# Swapping side chains on a minibinder for ribosomal protein uL13

The target, large ribosomal subunit protein uL13 from Sulfurihydrogenibium sp.: MKTFHLRKEDVKRDWYIIDAKGKNLGRLASLIANVLRGKHKPTFQPDVDCGDYVVVINADKFTVTGKKLTDKEYKFHTNAPGGLKVRNLQWMIEHKPTEALALAVERMLPKNKLQKRYMKRLKLYAGETHPHTAQNLKPLEEVSKLWKAI

The starting binder, a 91-residue helical miniprotein: PIEETLRELIELLEREGDIDKLIERVERKLEEVKKMGEEGLVELFEDIIEELKKFRERKGSDEEFREMLMDMRVILKMFLPEVIERERESQ

Computed backbone of the complex, before any changes:
Amino acid sequence: MKTFHLRKEDVKRDWYIIDAKGKNLGRLASLIANVLRGKHKPTFQPDVDCGDYVVVINADKFTVTGKKLTDKEYKFHTNAPGGLKVRNLQWMIEHKPTEALALAVERMLPKNKLQKRYMKRLKLYAGETHPHTAQNLKPLEEVSKLWKAI
Amino acid sequence: PIEETLRELIELLEREGDIDKLIERVERKLEEVKKMGEEGLVELFEDIIEELKKFRERKGSDEEFREMLMDMRVILKMFLPEVIERERESQ
């Protein structure tokens, strides 16, 4: 534990929740990344891990630009007899339900030693059920309104 | 191969901030892909070009542009493990 980076006892971490259903992937990921990093706080310091927890429900039900890219199956023909059929994004979400949102959020975060800590505070759930009911969960949308209004 | 081509497309979508230049570069790459004889990749490139041109016509904002490019990159990255696994199975 390196004391020059952080006084852990002094950092207050809130918990936020958002329903990903119907929300654009890129916009959702940007908001989540800002909160994980702590950029929504007036005390934000890039060298200090001051971010909050984010719980995402329905993490597989976001929307993306370009419905064709979401629904279309592309068949690639290389050395295999009969070709290679790559399943569409919908199938991949069904089998890897949180991976797309996690990738989007990870790409929005700075590539530094704190990135793993940011990602550990991101809790993704494909359904409406999550185990964090004991936490005082605040709507993530409140951060967006306050942060962007300023 | 298919993996390399997808990675090159992802890189183009990551680096080009000018929509006109991006369309030009993706169209140029599409011509290379057509020579490979990979109809599926041709369709993918054509669909991306179509979405970029539609975005340009409706004069979307810079923020919307970045969101669209992020969405496209995530979709393509989700294809990569499937392509790698399938190419390995064909050996």

The site combines a nonpolar surface, including target Leu69, Tyr74, Phe76, Met92 and Leu103, with many lysines and arginines. The binder meets it mainly through its third and fourth helices.

Structures and outcomes alike are computational, coming from prediction rather than an assay. Each design is compared with the parent sequence, meaning the best one so far.

## 1. Serine 90 to alanine

Swapping serine 90 to alanine leaves predicted binding about the same. Near the end of the binder's fourth helix, Ser90 only grazes target Ala80, and alanine finds no lasting contact. The hydroxyl seems to contribute little here, and the parent sequence stays.

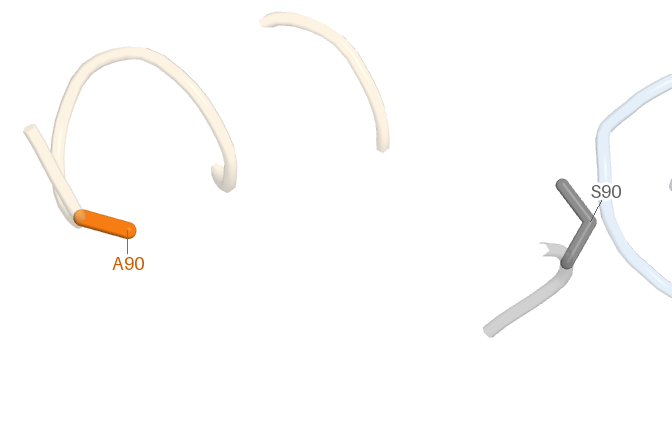
Serine 90 to alanine, with the old binder overlaid on the new pose, old side chain gray and new orange; target residues, otherwise blue, are too distant to be drawn. In every panel, a dashed line is a polar contact in that particular model; the description keeps to bonds found in a majority of the models.

## 2. Aspartate 47 to glutamine, valine 74 to leucine

This pair is predicted to impair binding and is dropped. In the parent sequence, Asp47 on the third helix forms salt bridges with target Lys68 and Lys72 and a hydrogen bond with target Tyr74. Binder Val74, on the fourth helix, rests against target Leu25 and Ala104. Glutamine removes a charge and leucine adds bulk, so either could be responsible, but the new pose is too uncertain to read.

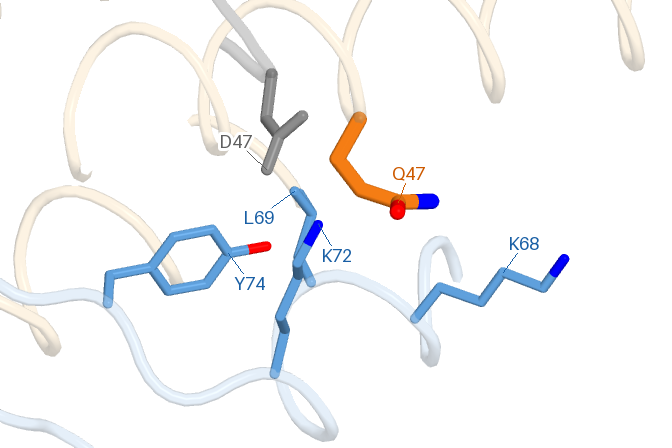
Aspartate 47 to glutamine, with target Lys68, Leu69, Lys72 and Tyr74.

## 3. Arginine 86 to lysine

Predicted binding hardly moves with arginine 86 changed to lysine. Both long, positive side chains lie against target Leu84 from the fourth helix, so little changes chemically. The swap is not kept.

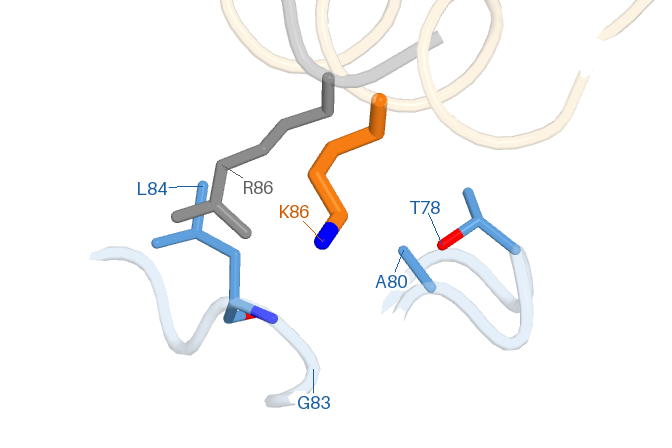
Arginine 86 to lysine, old binder overlaid on the new pose, with target Thr78, Ala80, Gly83 and Leu84.

## 4. Glutamate 43 to arginine, glutamate 67 to methionine

Together these swaps make no clear difference to predicted binding. Binder Arg43 still touches target Tyr74, but puts a positive charge beside target Lys72, where glutamate made a salt bridge. Binder Met67 gives up a bridge to target Arg27 and lies against that residue and Gly26. The added packing may offset the lost charge pairs, or those pairs may matter little. The parent sequence is unchanged.

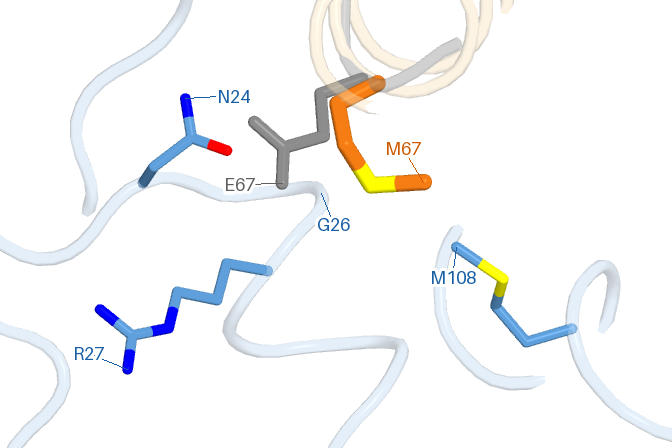
Glutamate 67 to methionine, with target Asn24, Gly26, Arg27 and Met108.

## 5. Proline 81 to arginine, arginine 86 to tryptophan

This design is predicted to bind much more tightly. Binder Pro81 had no consistent partner, whereas arginine reaches target Glu99 to form a salt bridge. Removing proline may also steady the fourth helix. Binder Trp86 keeps the contact with target Leu84, spreads its broad ring over His77, Ala80 and Gly83, and hydrogen-bonds to the Gly83 backbone. The credit cannot be divided, and both swaps enter the parent sequence.

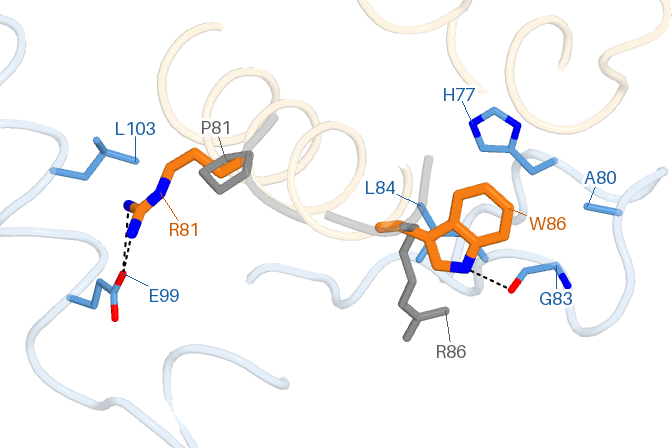
Arginine 86 to tryptophan and proline 81 to arginine, old binder overlaid on the new pose, with target His77, Ala80, Gly83, Leu84, Glu99 and Leu103.

## 6. Aspartate 71 to leucine

Changing aspartate 71 to leucine is predicted to improve binding. From the fourth helix, Asp71 hydrogen-bonded to target Asn24 and the backbone of Gly26 and Thr65. Leucine loses those bonds, stays against target Val64 and adds Thr70. Burying a charge means stripping away its water, a cost the hydrogen bonds may not have repaid. Leu71 is carried forward.

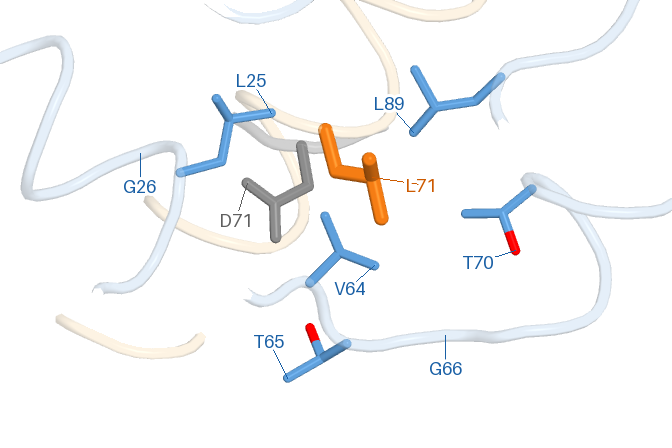
Aspartate 71 to leucine, with target Leu25, Gly26, Val64, Thr65, Thr70 and Leu89.

## 7. Arginine 73 to glutamate

With arginine 73 changed to glutamate, the binder is predicted to bind more tightly. Arg73, on the fourth helix, only brushed target Met108. Glutamate lies along target Arg107 and forms a salt bridge with it, while binder Glu14 loses its own bridge to that arginine. An acid probably suits this positive neighborhood better, and Glu73 joins the parent sequence.

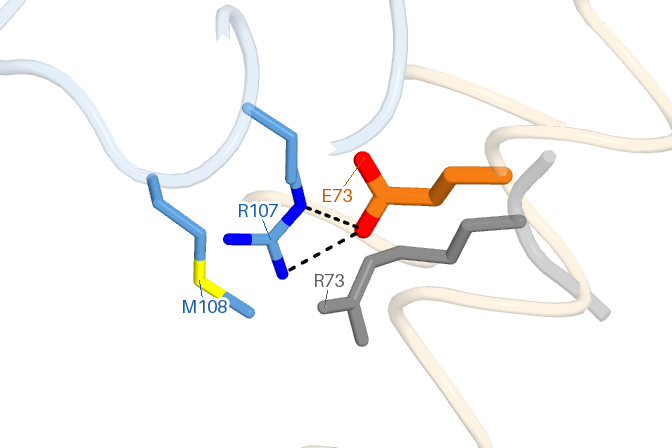
Arginine 73 to glutamate, with target Arg107 and Met108.

## 8. Leucine 41 to valine, glutamate 67 to aspartate

These two swaps are predicted to improve binding, and both are kept. Each shortens a side chain. On the third helix, Val41 touches target Phe76 just as leucine did. On the fourth, Asp67 loses the hydrogen bond glutamate had been making to target Asn24 and only skims Gly26 and Met108. The contacts do not explain the gain.

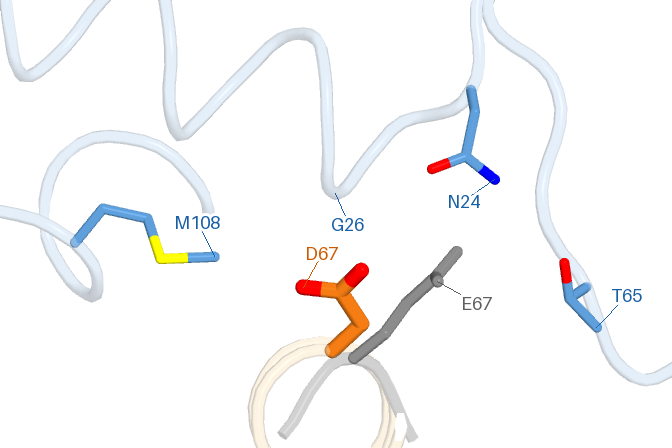
Glutamate 67 to aspartate, with target Asn24, Gly26, Thr65 and Met108.

## 9. Glutamate 51 to leucine, glutamate 82 to lysine

The pair is predicted to impair binding severely and is discarded. In the parent sequence, binder Glu51 leans on target Leu69, while Glu82 on the fourth helix bridges target Arg87 and Lys96 and touches Met92. Lysine between two positive residues would plausibly be repelled, but no reliable pose emerges, and Leu51 may share the blame.

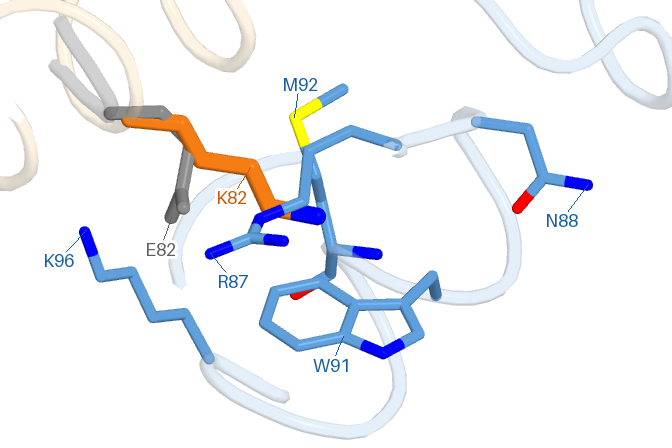
Glutamate 82 to lysine, overlaid on the earlier design's pose, with target Arg87, Asn88, Trp91, Met92 and Lys96.

## 10. Glycine 40 to alanine

Weaker binding is predicted for glycine 40 to alanine. Gly40, on the third helix, makes a backbone-to-backbone hydrogen bond with target Lys75. Alanine loses it and touches target Phe76, which binder Val41 no longer contacts. Even a methyl group seems enough to disturb this close approach, so glycine stays.

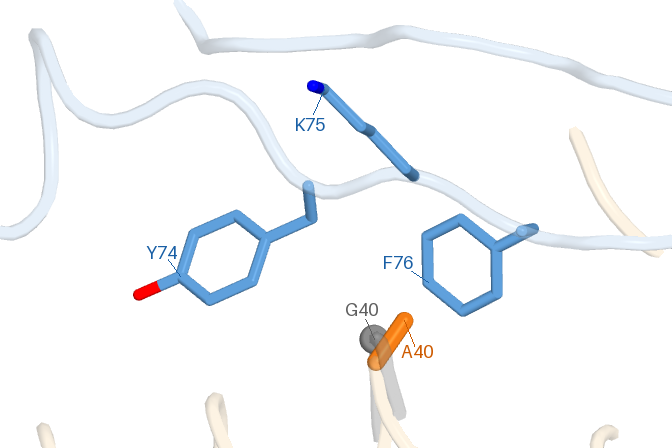
Glycine 40 to alanine, with target Tyr74, Lys75 and Phe76.

## 11. Glutamate 82 to lysine, serine 90 to glycine

This design is predicted to bind far more weakly and is set aside. Binder Lys82 still touches target Met92, but both salt bridges are gone. Gly90 loses the contact serine now makes with target Asn79 and may loosen the helix end. Lys82 has accompanied two large losses, which points toward the charge reversal without isolating it.

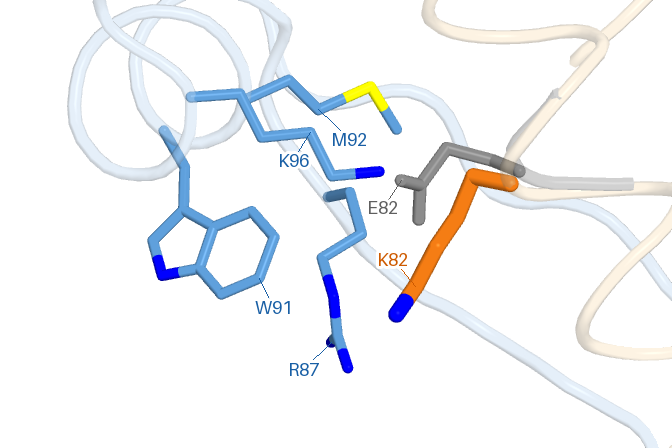
Glutamate 82 to lysine, with target Arg87, Trp91, Met92 and Lys96.

## 12. Glutamate 51 to asparagine, phenylalanine 79 to leucine

These swaps are predicted to impair binding. Binder Asn51 preserves the contact with target Leu69. On the fourth helix, Phe79 spanned target Tyr74, Phe76, Arg87 and Met92, but leucine reaches only the last two. Lost aromatic packing is a likely cause, although binder Asp47 also loses its bridge to target Lys68. Neither swap is kept.

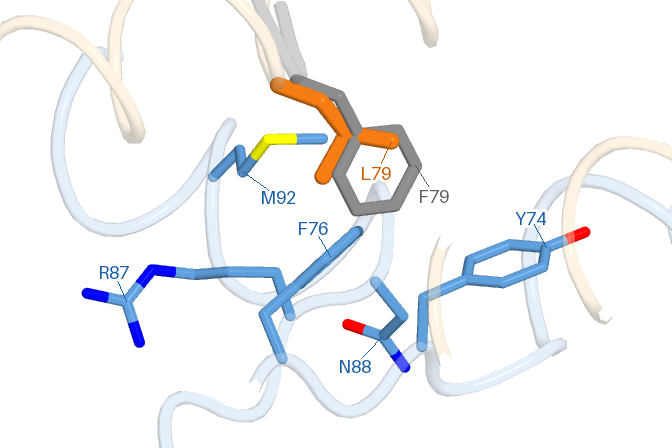
Phenylalanine 79 to leucine, with target Tyr74, Phe76, Arg87, Asn88 and Met92.

## 13. Isoleucine 2 to valine, glutamate 89 to proline

The binder is predicted to bind more weakly with this pair. Val2, on the first helix, retains isoleucine's contact with target Phe76. Binder Pro89 gives up a salt bridge to target Lys85, and neighboring Ser90 leaves target Asn79. Proline may distort the end of the fourth helix, though it is not tested alone. The parent sequence stands.

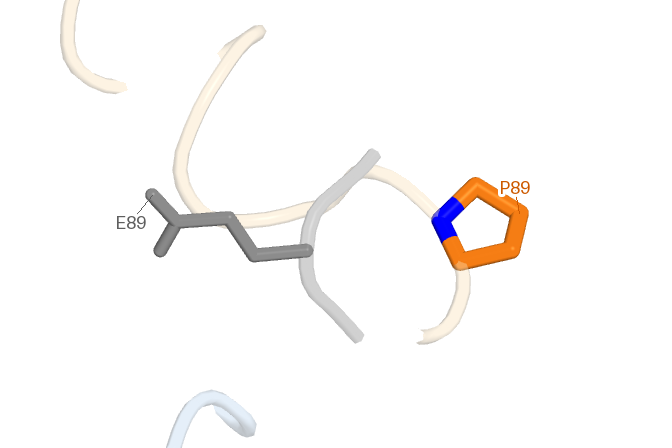
Glutamate 89 to proline, old binder overlaid on the new pose, with no target residue near enough to draw.

## 14. Glutamate 73 to aspartate, glutamate 82 to isoleucine

A large loss of binding is predicted, and both swaps are dropped. Binder Asp73 keeps the salt bridge to target Arg107. Binder Ile82 lies against target Trp91 and Met92 but cannot pair with Arg87 or Lys96. This suggests that nonpolar contact is a poor substitute for the acid at 82.

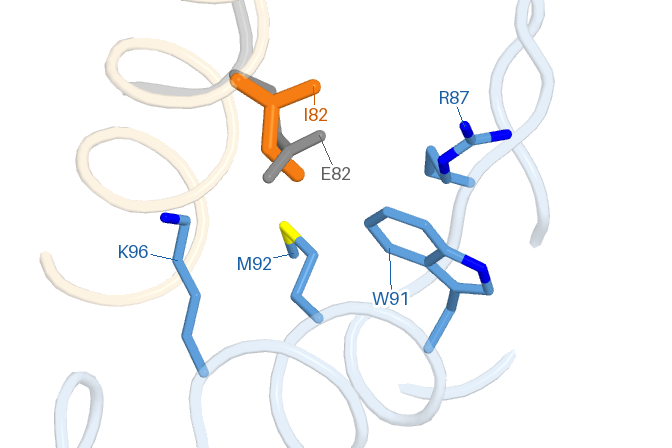
Glutamate 82 to isoleucine, with target Arg87, Trp91, Met92 and Lys96.

## 15. Leucine 71 to isoleucine, arginine 81 to glutamate

This combination is predicted to impair binding sharply and is not kept. Binder Ile71 touches target Val64 as leucine did. Binder Glu81 gains a salt bridge to target Lys96, but loses contact with Leu103 and sits close to the negative Glu99, formerly arginine's partner. That repulsion is the more visible explanation, though isoleucine's branched shape could contribute.

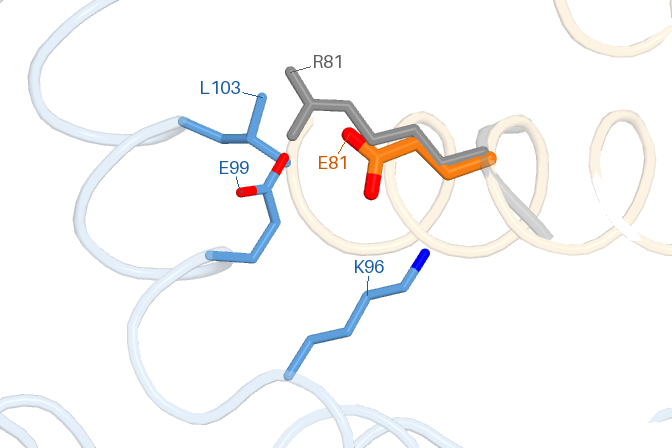
Arginine 81 to glutamate, with target Lys96, Glu99 and Leu103.

## What the target favors

The best sequence is design 8: PIEETLRELIELLEREGDIDKLIERVERKLEEVKKMGEEGVVELFEDIIEELKKFRERKGSDEEFRDMLMLMEVILKMFLREVIEWERESQ

It carries binder Val41, Asp67, Leu71, Glu73, Arg81 and Trp86, and is predicted to bind much more tightly than the start, with a confidently modelled interface.

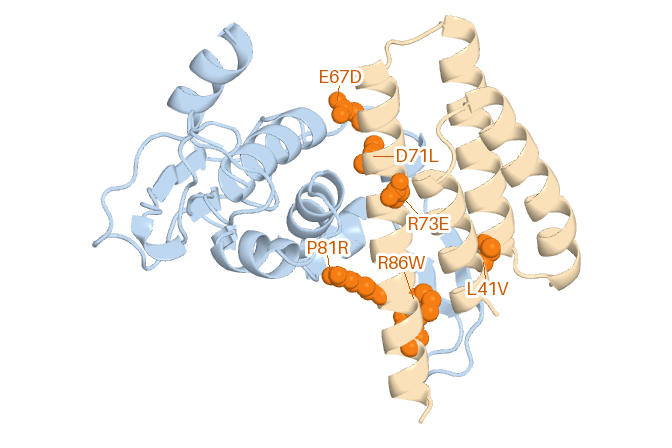
The final complex, target pale blue and binder pale orange, with side chains that differ from the start as orange spheres.

The predictions favor a nonpolar center, with binder Leu71 against target Val64 and Phe79 against target Tyr74 and Phe76. Binder Trp86 now lies against target Phe76, Thr78, Lys85 and Arg87. Binder Met70, Val74 and Met78 cover the target helix from Glu99 to Met108, though none is tested alone.

Around that center, they favor charges matched to local partners: binder Glu73 for target Arg107, Glu82 for Arg87 and Lys96, and probably Asp47 for Lys68 and Lys72. Binder position 81 appears to want a positive side chain, facing target Glu99. Position 40 favors glycine, which lets the two backbones meet.

The changes to avoid are a side chain at binder position 40 and, on the less certain evidence of paired swaps, loss of the acid at 82, an acid at 81, a smaller residue at 79 and proline at 89.